# A nanobody interface, mutation by mutation

The target was an HPt domain-containing protein from Desulfovibrionaceae.

Target sequence: MIFKDYADHFELDKALERFCGDKELLCEAIAIYKEEAKKHLAIIETLLQTGDLQKASLHAHTLKGESGAVGAKAAQFASDKLEKATKNNELKSSQELYKKVIEEANLAFKVLPETVEQI

Starting nanobody, numbered sequentially along the chain: QGQLVESGGGLVQPGGSLRLSCADAGSISGRNIMGWYRQAPGKERELVARIGYLGTTSYADFVKGRFTISRDNAKSTLYLQMNSLKPEDTAMYYCAKMDFFDIERGESYWGQGTRVTVSA

Modelled complex:
């Protein structure tokens, strides 16, 4: 039930094409993504609290690229918006957009496959 | 961002074995895919085998049980054990490293290659 409601948040078929159909390597990439994205999210939160938006933009940029590579399309899109807002020094917008990035990233951590059989 | 150096190539008779090594001498800590590719004269470079940072392997169909890829992350070294070599395996063998998250752009760091010749 939960997973059908979020299918448009992901592009796993395109992610698998990037890995040349190698489901095992895609699963490894997803595992690495979950760890790396959590680190970037924590750093962005701190940087928004201290007002260092230029540095936050660098982490949002990385999160955008990582989300795209594993097919987390909605997280990628949210990260792109956050990157742009932080690059433009828009603190209020960045704090609101960060909430969306967290939401989409947490969904990706829950929904993205952990095994080849789930792909 | 790295310097990949292949070694272990040479001349070998059909049915023989070689072990290729690839050292990442300029290693920067990172989680990546490493692989062996080969290119025979007049042909396009083709994948031989890949290995992920956590040890997930995949092989080209023509390898089927003859070659084994492995990596030692502590030594930043990639290996290819080649058994039951055939004349068709004659090629320049290249080591490559690519970021898991940049695979779409096709940007890889390549070594200079090591030559493998299989002939009587």

All structures and outcomes here were computed, and none was tested experimentally.

## CDR1 and CDR2 beside the acidic helix

The predicted verdict on R31H with L54R was improved binding over the starting design. In CDR1, Arg31 had formed salt bridges with target Glu35 and Glu36 but sat near the target's positive Lys39; His31 rested against target Ile32 and Glu36. In CDR2, Arg54 kept leucine's packing and backbone hydrogen bond with target Glu28, reached target Ile32 and took over the Glu35 salt bridge. The positive charge may have been better placed there, though neither mutation could be credited alone. This variant became the current lead.

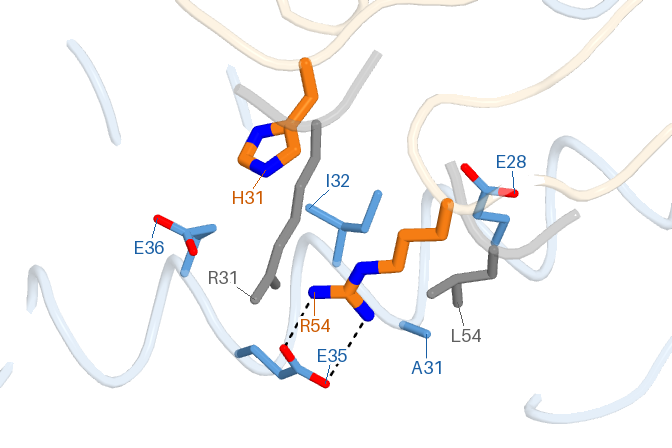
L54R and R31H are shown with target Glu28, Ile32, Glu35 and Glu36, with old side chains gray, new ones orange and target residues blue. These views use one predicted model apiece and draw its polar contacts as dashes; some don't hold up in repeat predictions, and the text doesn't count them.

The I51L and D99A variant was predicted to bind far worse than the current lead. Ile51 in CDR2 had only grazed target Leu25, and Asp99 in CDR3 had no consistent partner. The variant could not be placed reliably on the target, which those sparse contacts did not explain.

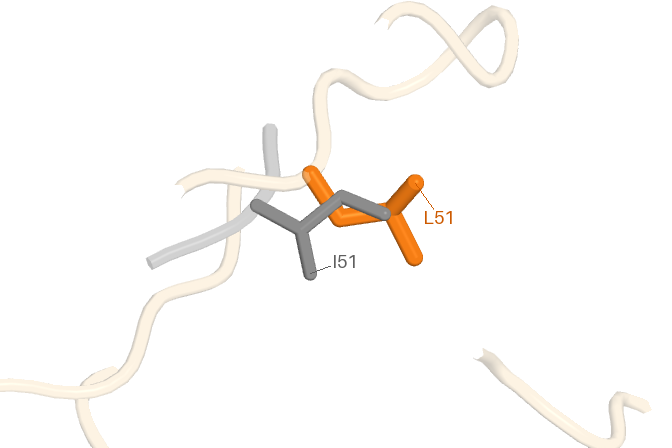
I51L is shown, with no target residue near enough to draw.

In silico, R54G with S58T, both in CDR2, lowered affinity sharply and left no dependable binding arrangement. Glycine had no side chain to replace arginine's salt bridge with target Glu35, and threonine added a methyl group where Ser58 had hydrogen-bonded to target Asp22. Either could have contributed.

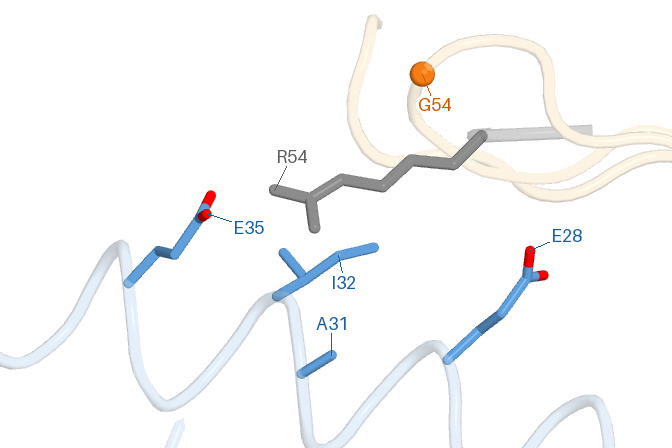
R54G is shown with target Glu28, Ala31, Ile32 and Glu35.

With G52Y and Y53E in CDR2, binding was expected to fall far below the current lead. Gly52 had lightly touched target Leu25 and Glu28, while Tyr53 made a backbone hydrogen bond to that glutamate. The new geometry was uncertain, but tyrosine may have crowded the loop, and the added negative charge may have repelled the acidic helix.

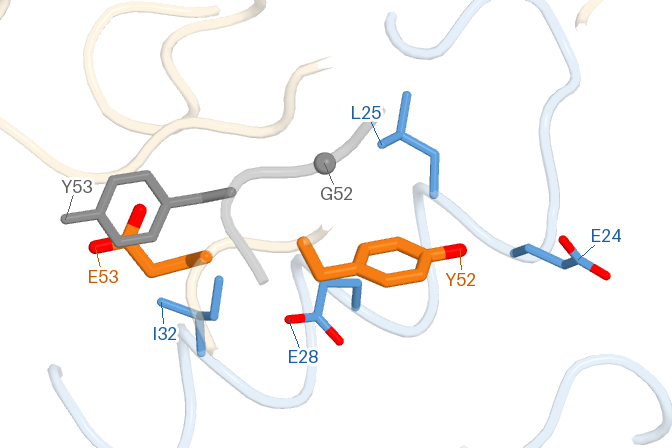
G52Y and Y53E are shown with target Glu24, Leu25, Glu28 and Ile32.

The computed verdict on R54N with M98Y was greatly reduced binding, with no trustworthy placement. Asparagine, short and neutral, could not reproduce the salt bridge to target Glu35. Met98 in CDR3 had made no lasting target contact, though a bulky ring there might have disturbed the loop.

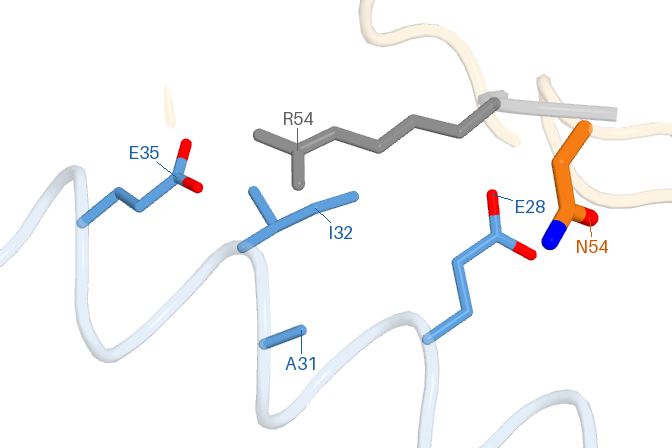
R54N is shown with target Glu28, Ala31, Ile32 and Glu35.

The T56N and M98Y variant was also predicted to bind far worse, again without a reliable structure. Thr56 in CDR2 had nestled against target Glu24, Leu25 and Glu28, making backbone and side-chain hydrogen bonds to the last. Asparagine may have fitted poorly, but M98Y, shared with the previous variant, was also suspect. The current lead still carried only R31H and L54R.

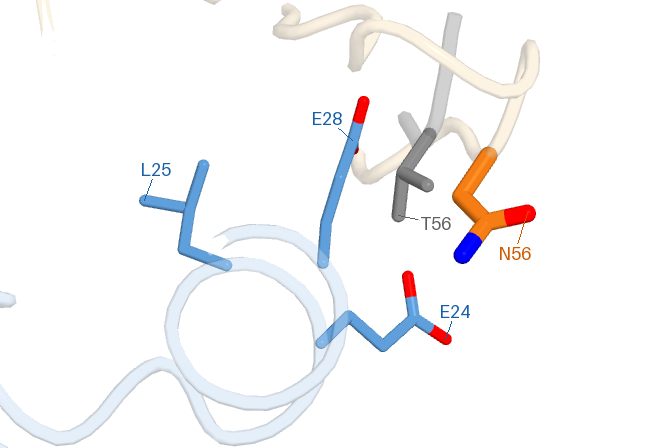
T56N is shown with target Glu24, Leu25 and Glu28.

## CDR1 and CDR3 at the hydrophobic patch

In silico, I33V with F100I raised affinity. In CDR1, Ile33 had touched target Phe19, whereas Val33 met target Leu25. In CDR3, Ile100 kept phenylalanine's contacts with target Phe19, Ala29 and Ile32 and added Leu25 and Glu28. Binder Phe101 gained target Ala29 and Tyr33, while binder His31 traded target Ile32 for a hydrogen bond to Glu36. The smaller, branched side chains perhaps fitted this patch more closely, and both were carried forward.

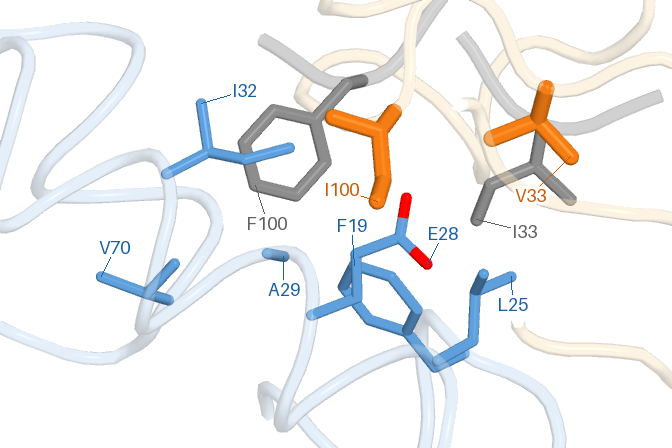
F100I and I33V are shown with target Phe19, Leu25, Glu28, Ala29 and Ile32.

Once F101R and I103A were made in CDR3, binding was expected to decrease. Phe101 had lain against target Ala29, Ile32, Tyr33, Glu66, Ala69 and Val70; arginine kept only Glu66, shifting toward target Thr62 and Gly65. Ala103 lost isoleucine's contact with target Phe19, and binder Arg50 lost its salt bridge to target Asp22. Reduced hydrophobic packing was a plausible cause.

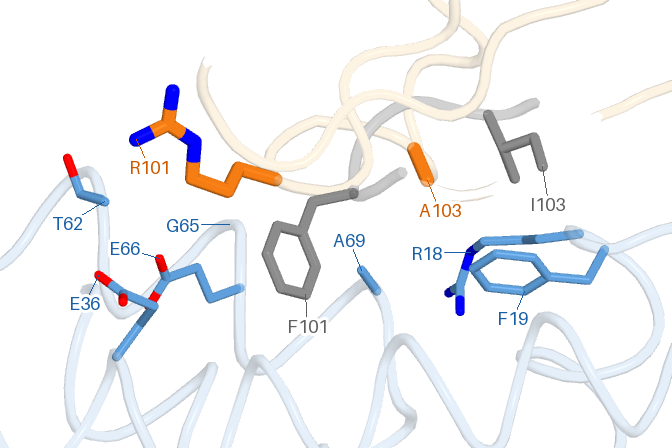
F101R and I103A are shown with target Phe19, Thr62, Gly65, Glu66 and Ala69.

## The polar contacts of CDR2

The predicted verdict on R54H was greatly reduced binding. Histidine preserved the packing and backbone hydrogen bond with target Glu28 but lost target Ile32 and the Glu35 salt bridge. As a single mutation, it suggested that arginine's reach and charge mattered in the current lead.

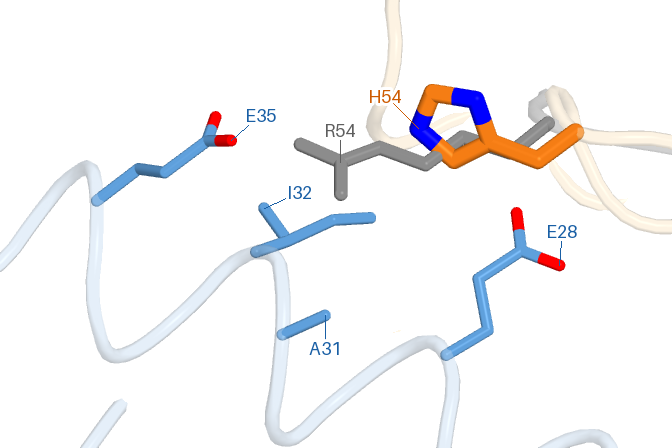
R54H is shown with target Glu28, Ala31, Ile32 and Glu35.

The R50G variant was modelled as binding far worse and could not be positioned with confidence. Arg50 had paired with target Asp22 and hydrogen-bonded to the backbone of target Phe19. Removing the side chain probably released both anchors together.

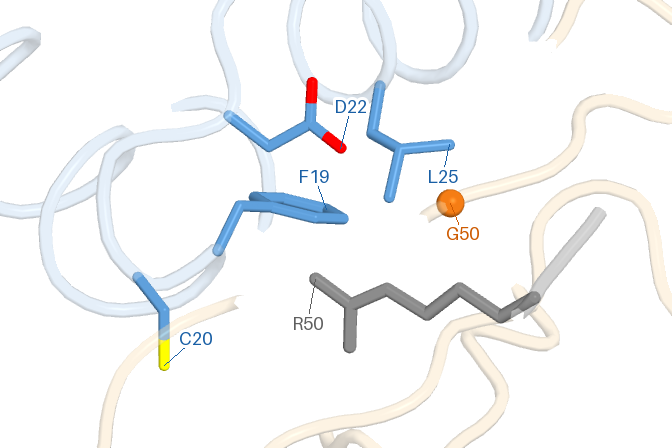
R50G is shown with target Phe19, Cys20, Asp22 and Leu25.

In silico, T56H lowered affinity steeply. Histidine found hydrogen bonds to target Asp22 and Glu24 but gave up threonine's bonds to target Glu28 and its contact with Leu25. Binder Arg50 and Arg54 also lost their salt bridges. The larger ring seemed to gain its new partners by unsettling the rest of CDR2.

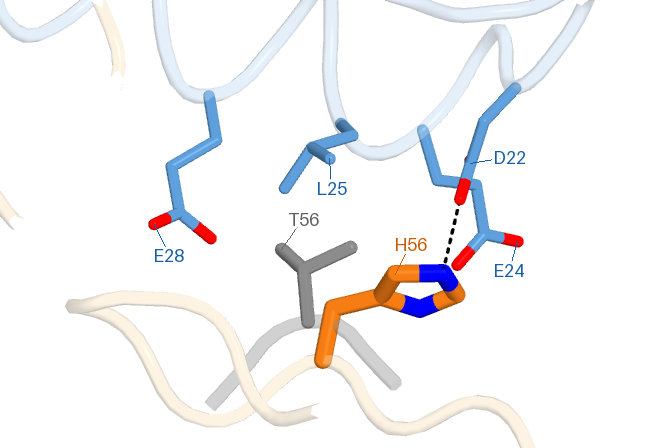
T56H is shown with target Asp22, Glu24, Leu25 and Glu28.

## From target Asp22 to Arg18

With S58K and I100K, binding was expected to drop far below the current lead. Lys58 turned serine's hydrogen bond with target Asp22 into a salt bridge. Lys100, however, kept none of isoleucine's contacts, and binder Tyr53 now met target Phe19, Leu25 and Ala29. Burying a charge among nonpolar groups is costly, which may have outweighed the new ion pair.

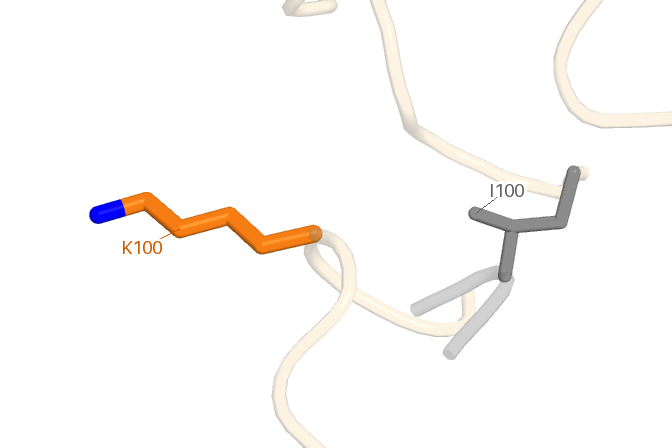
I100K is shown with the old binder overlaid on the new pose, and no target residue near enough to draw.

The computed verdict on E104G in CDR3 was improved binding. Glu104 had leaned on target Arg18, which glycine only brushed. Binder Arg105 now lay against that arginine despite their like charges, and binder His31 regained target Ile32 while losing its hydrogen bond to Glu36. These contacts did not clearly explain the gain; glycine may have let the loop relax. The mutation joined the current lead.

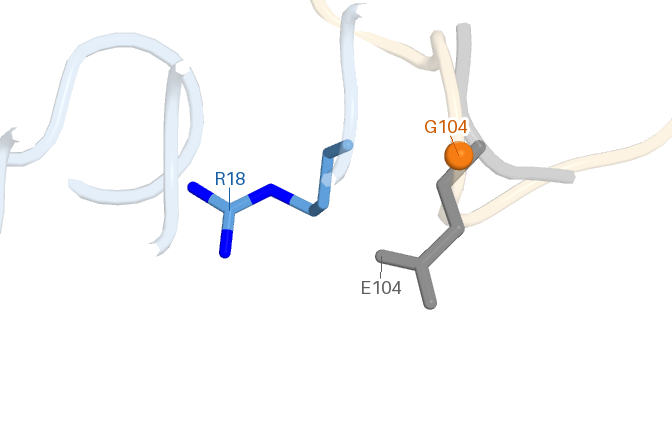
E104G is shown with target Arg18.

## CDR2 along target Asp22 to Glu28

The Y53P and T56L variant was predicted to bind worse. Proline, lacking a backbone NH, touched target Glu28 and Ile32 but lost tyrosine's hydrogen bond to Glu28. Leu56 retained only target Glu24, losing Leu25 and threonine's bonds to Glu28. The new packing apparently did not compensate for those polar contacts.

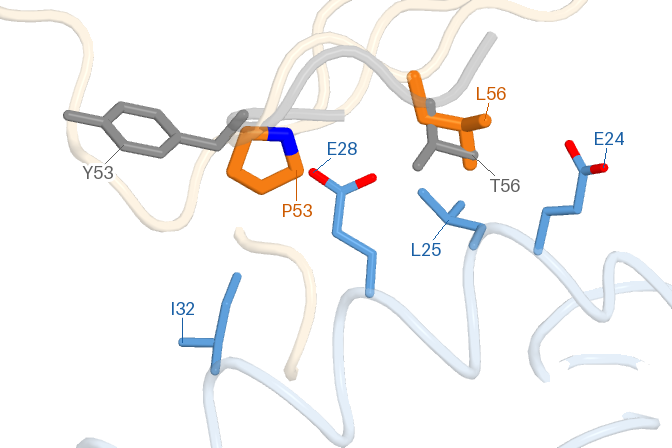
T56L and Y53P are shown with target Glu24, Leu25, Glu28 and Ile32.

In silico, T56L with M98Q lowered affinity greatly. Leu56 again touched only target Glu24, while neither methionine nor glutamine at binder position 98 steadily engaged the target. Binder Arg50 and Ser58 lost their hydrogen bonds to target Phe19 and Asp22, respectively, suggesting a disturbance along CDR2.

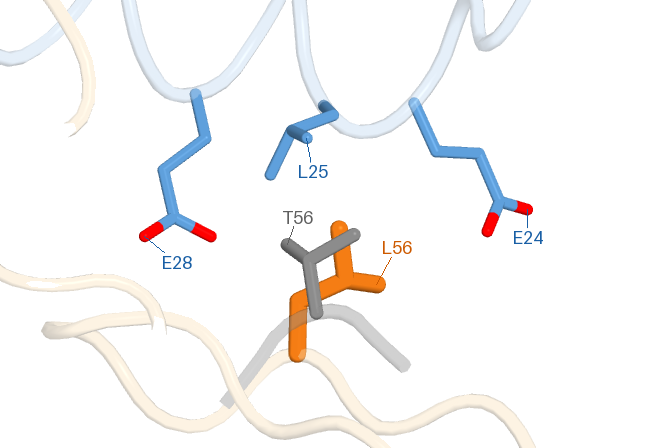
T56L is shown with target Glu24, Leu25 and Glu28.

Once S58A and E107L were introduced, binding was expected to decrease. Alanine lacked the hydroxyl that had bonded to target Asp22, and CDR3 position 107 had no persistent partner before or after. Binder Arg50 and Arg105 also lost hydrogen bonds to the target backbone. The missing hydroxyl was a plausible cause, but was not tested alone.

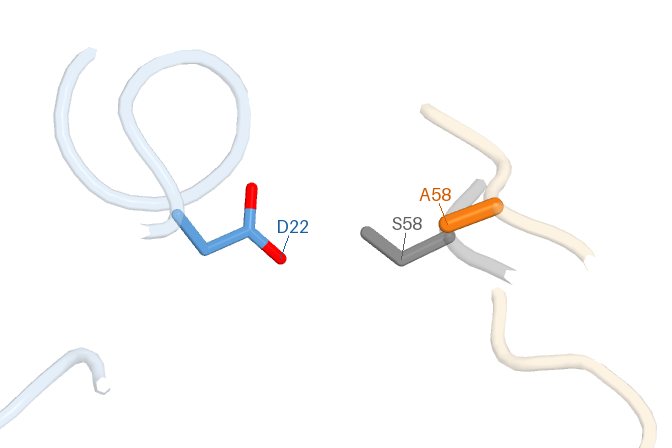
S58A is shown with target Asp22.

The predicted verdict on M34K with T56L was greatly reduced binding. CDR1 position 34 made no stable target contact in either form, though lysine might have disturbed the nanobody's core. Leu56 once more lost the bonds to target Glu28, and binder Arg50 and Ser58 each lost a hydrogen bond. The recurring pattern implicated T56L, although it always came with another mutation.

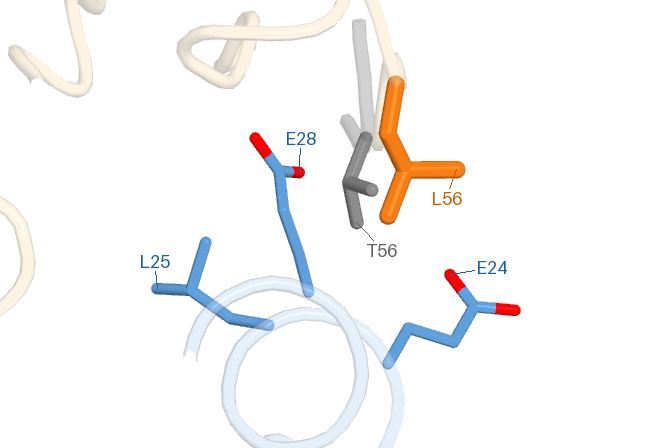
T56L is shown beside target Glu24, Leu25 and Glu28.

## The whole interface

The best design carried R31H, I33V, L54R, F100I and E104G. It was predicted to bind far better than the start, with a confidently modelled interface.

Final sequence: QGQLVESGGGLVQPGGSLRLSCADAGSISGHNVMGWYRQAPGKERELVARIGYRGTTSYADFVKGRFTISRDNAKSTLYLQMNSLKPEDTAMYYCAKMDIFDIGRGESYWGQGTRVTVSA

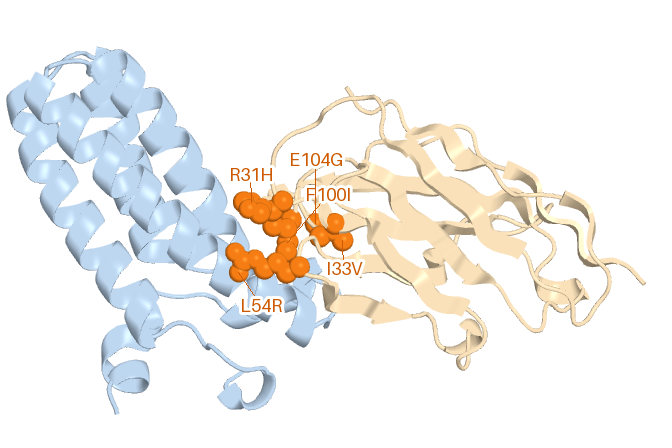
The final complex is shown with the target pale blue, the binder pale orange and side chains that differ from the start as orange spheres.

The predictions favored a binder that matched the target's acidic residues through CDR2: long, positive Arg50 and Arg54 for target Asp22 and Glu35, and small, hydroxyl-bearing Thr56 and Ser58 for target Glu28 and Asp22. Single mutations supported positions 50, 54 and 56 most directly. The target's hydrophobic patch around Phe19, Leu25, Ala29 and Ile32 appeared to suit branched Val33, Ile100 and Ile103 alongside aromatic Phe101. Glycine was favored at binder position 104, while His31 had support only in combination with Arg54.

The predictions argued against shortening those CDR2 arginines, enlarging Thr56 or sacrificing hydrogen bonds to target Glu28. Less directly, through paired mutations, they also disfavored bulk at binder position 52 and positive charge at 100 or 101.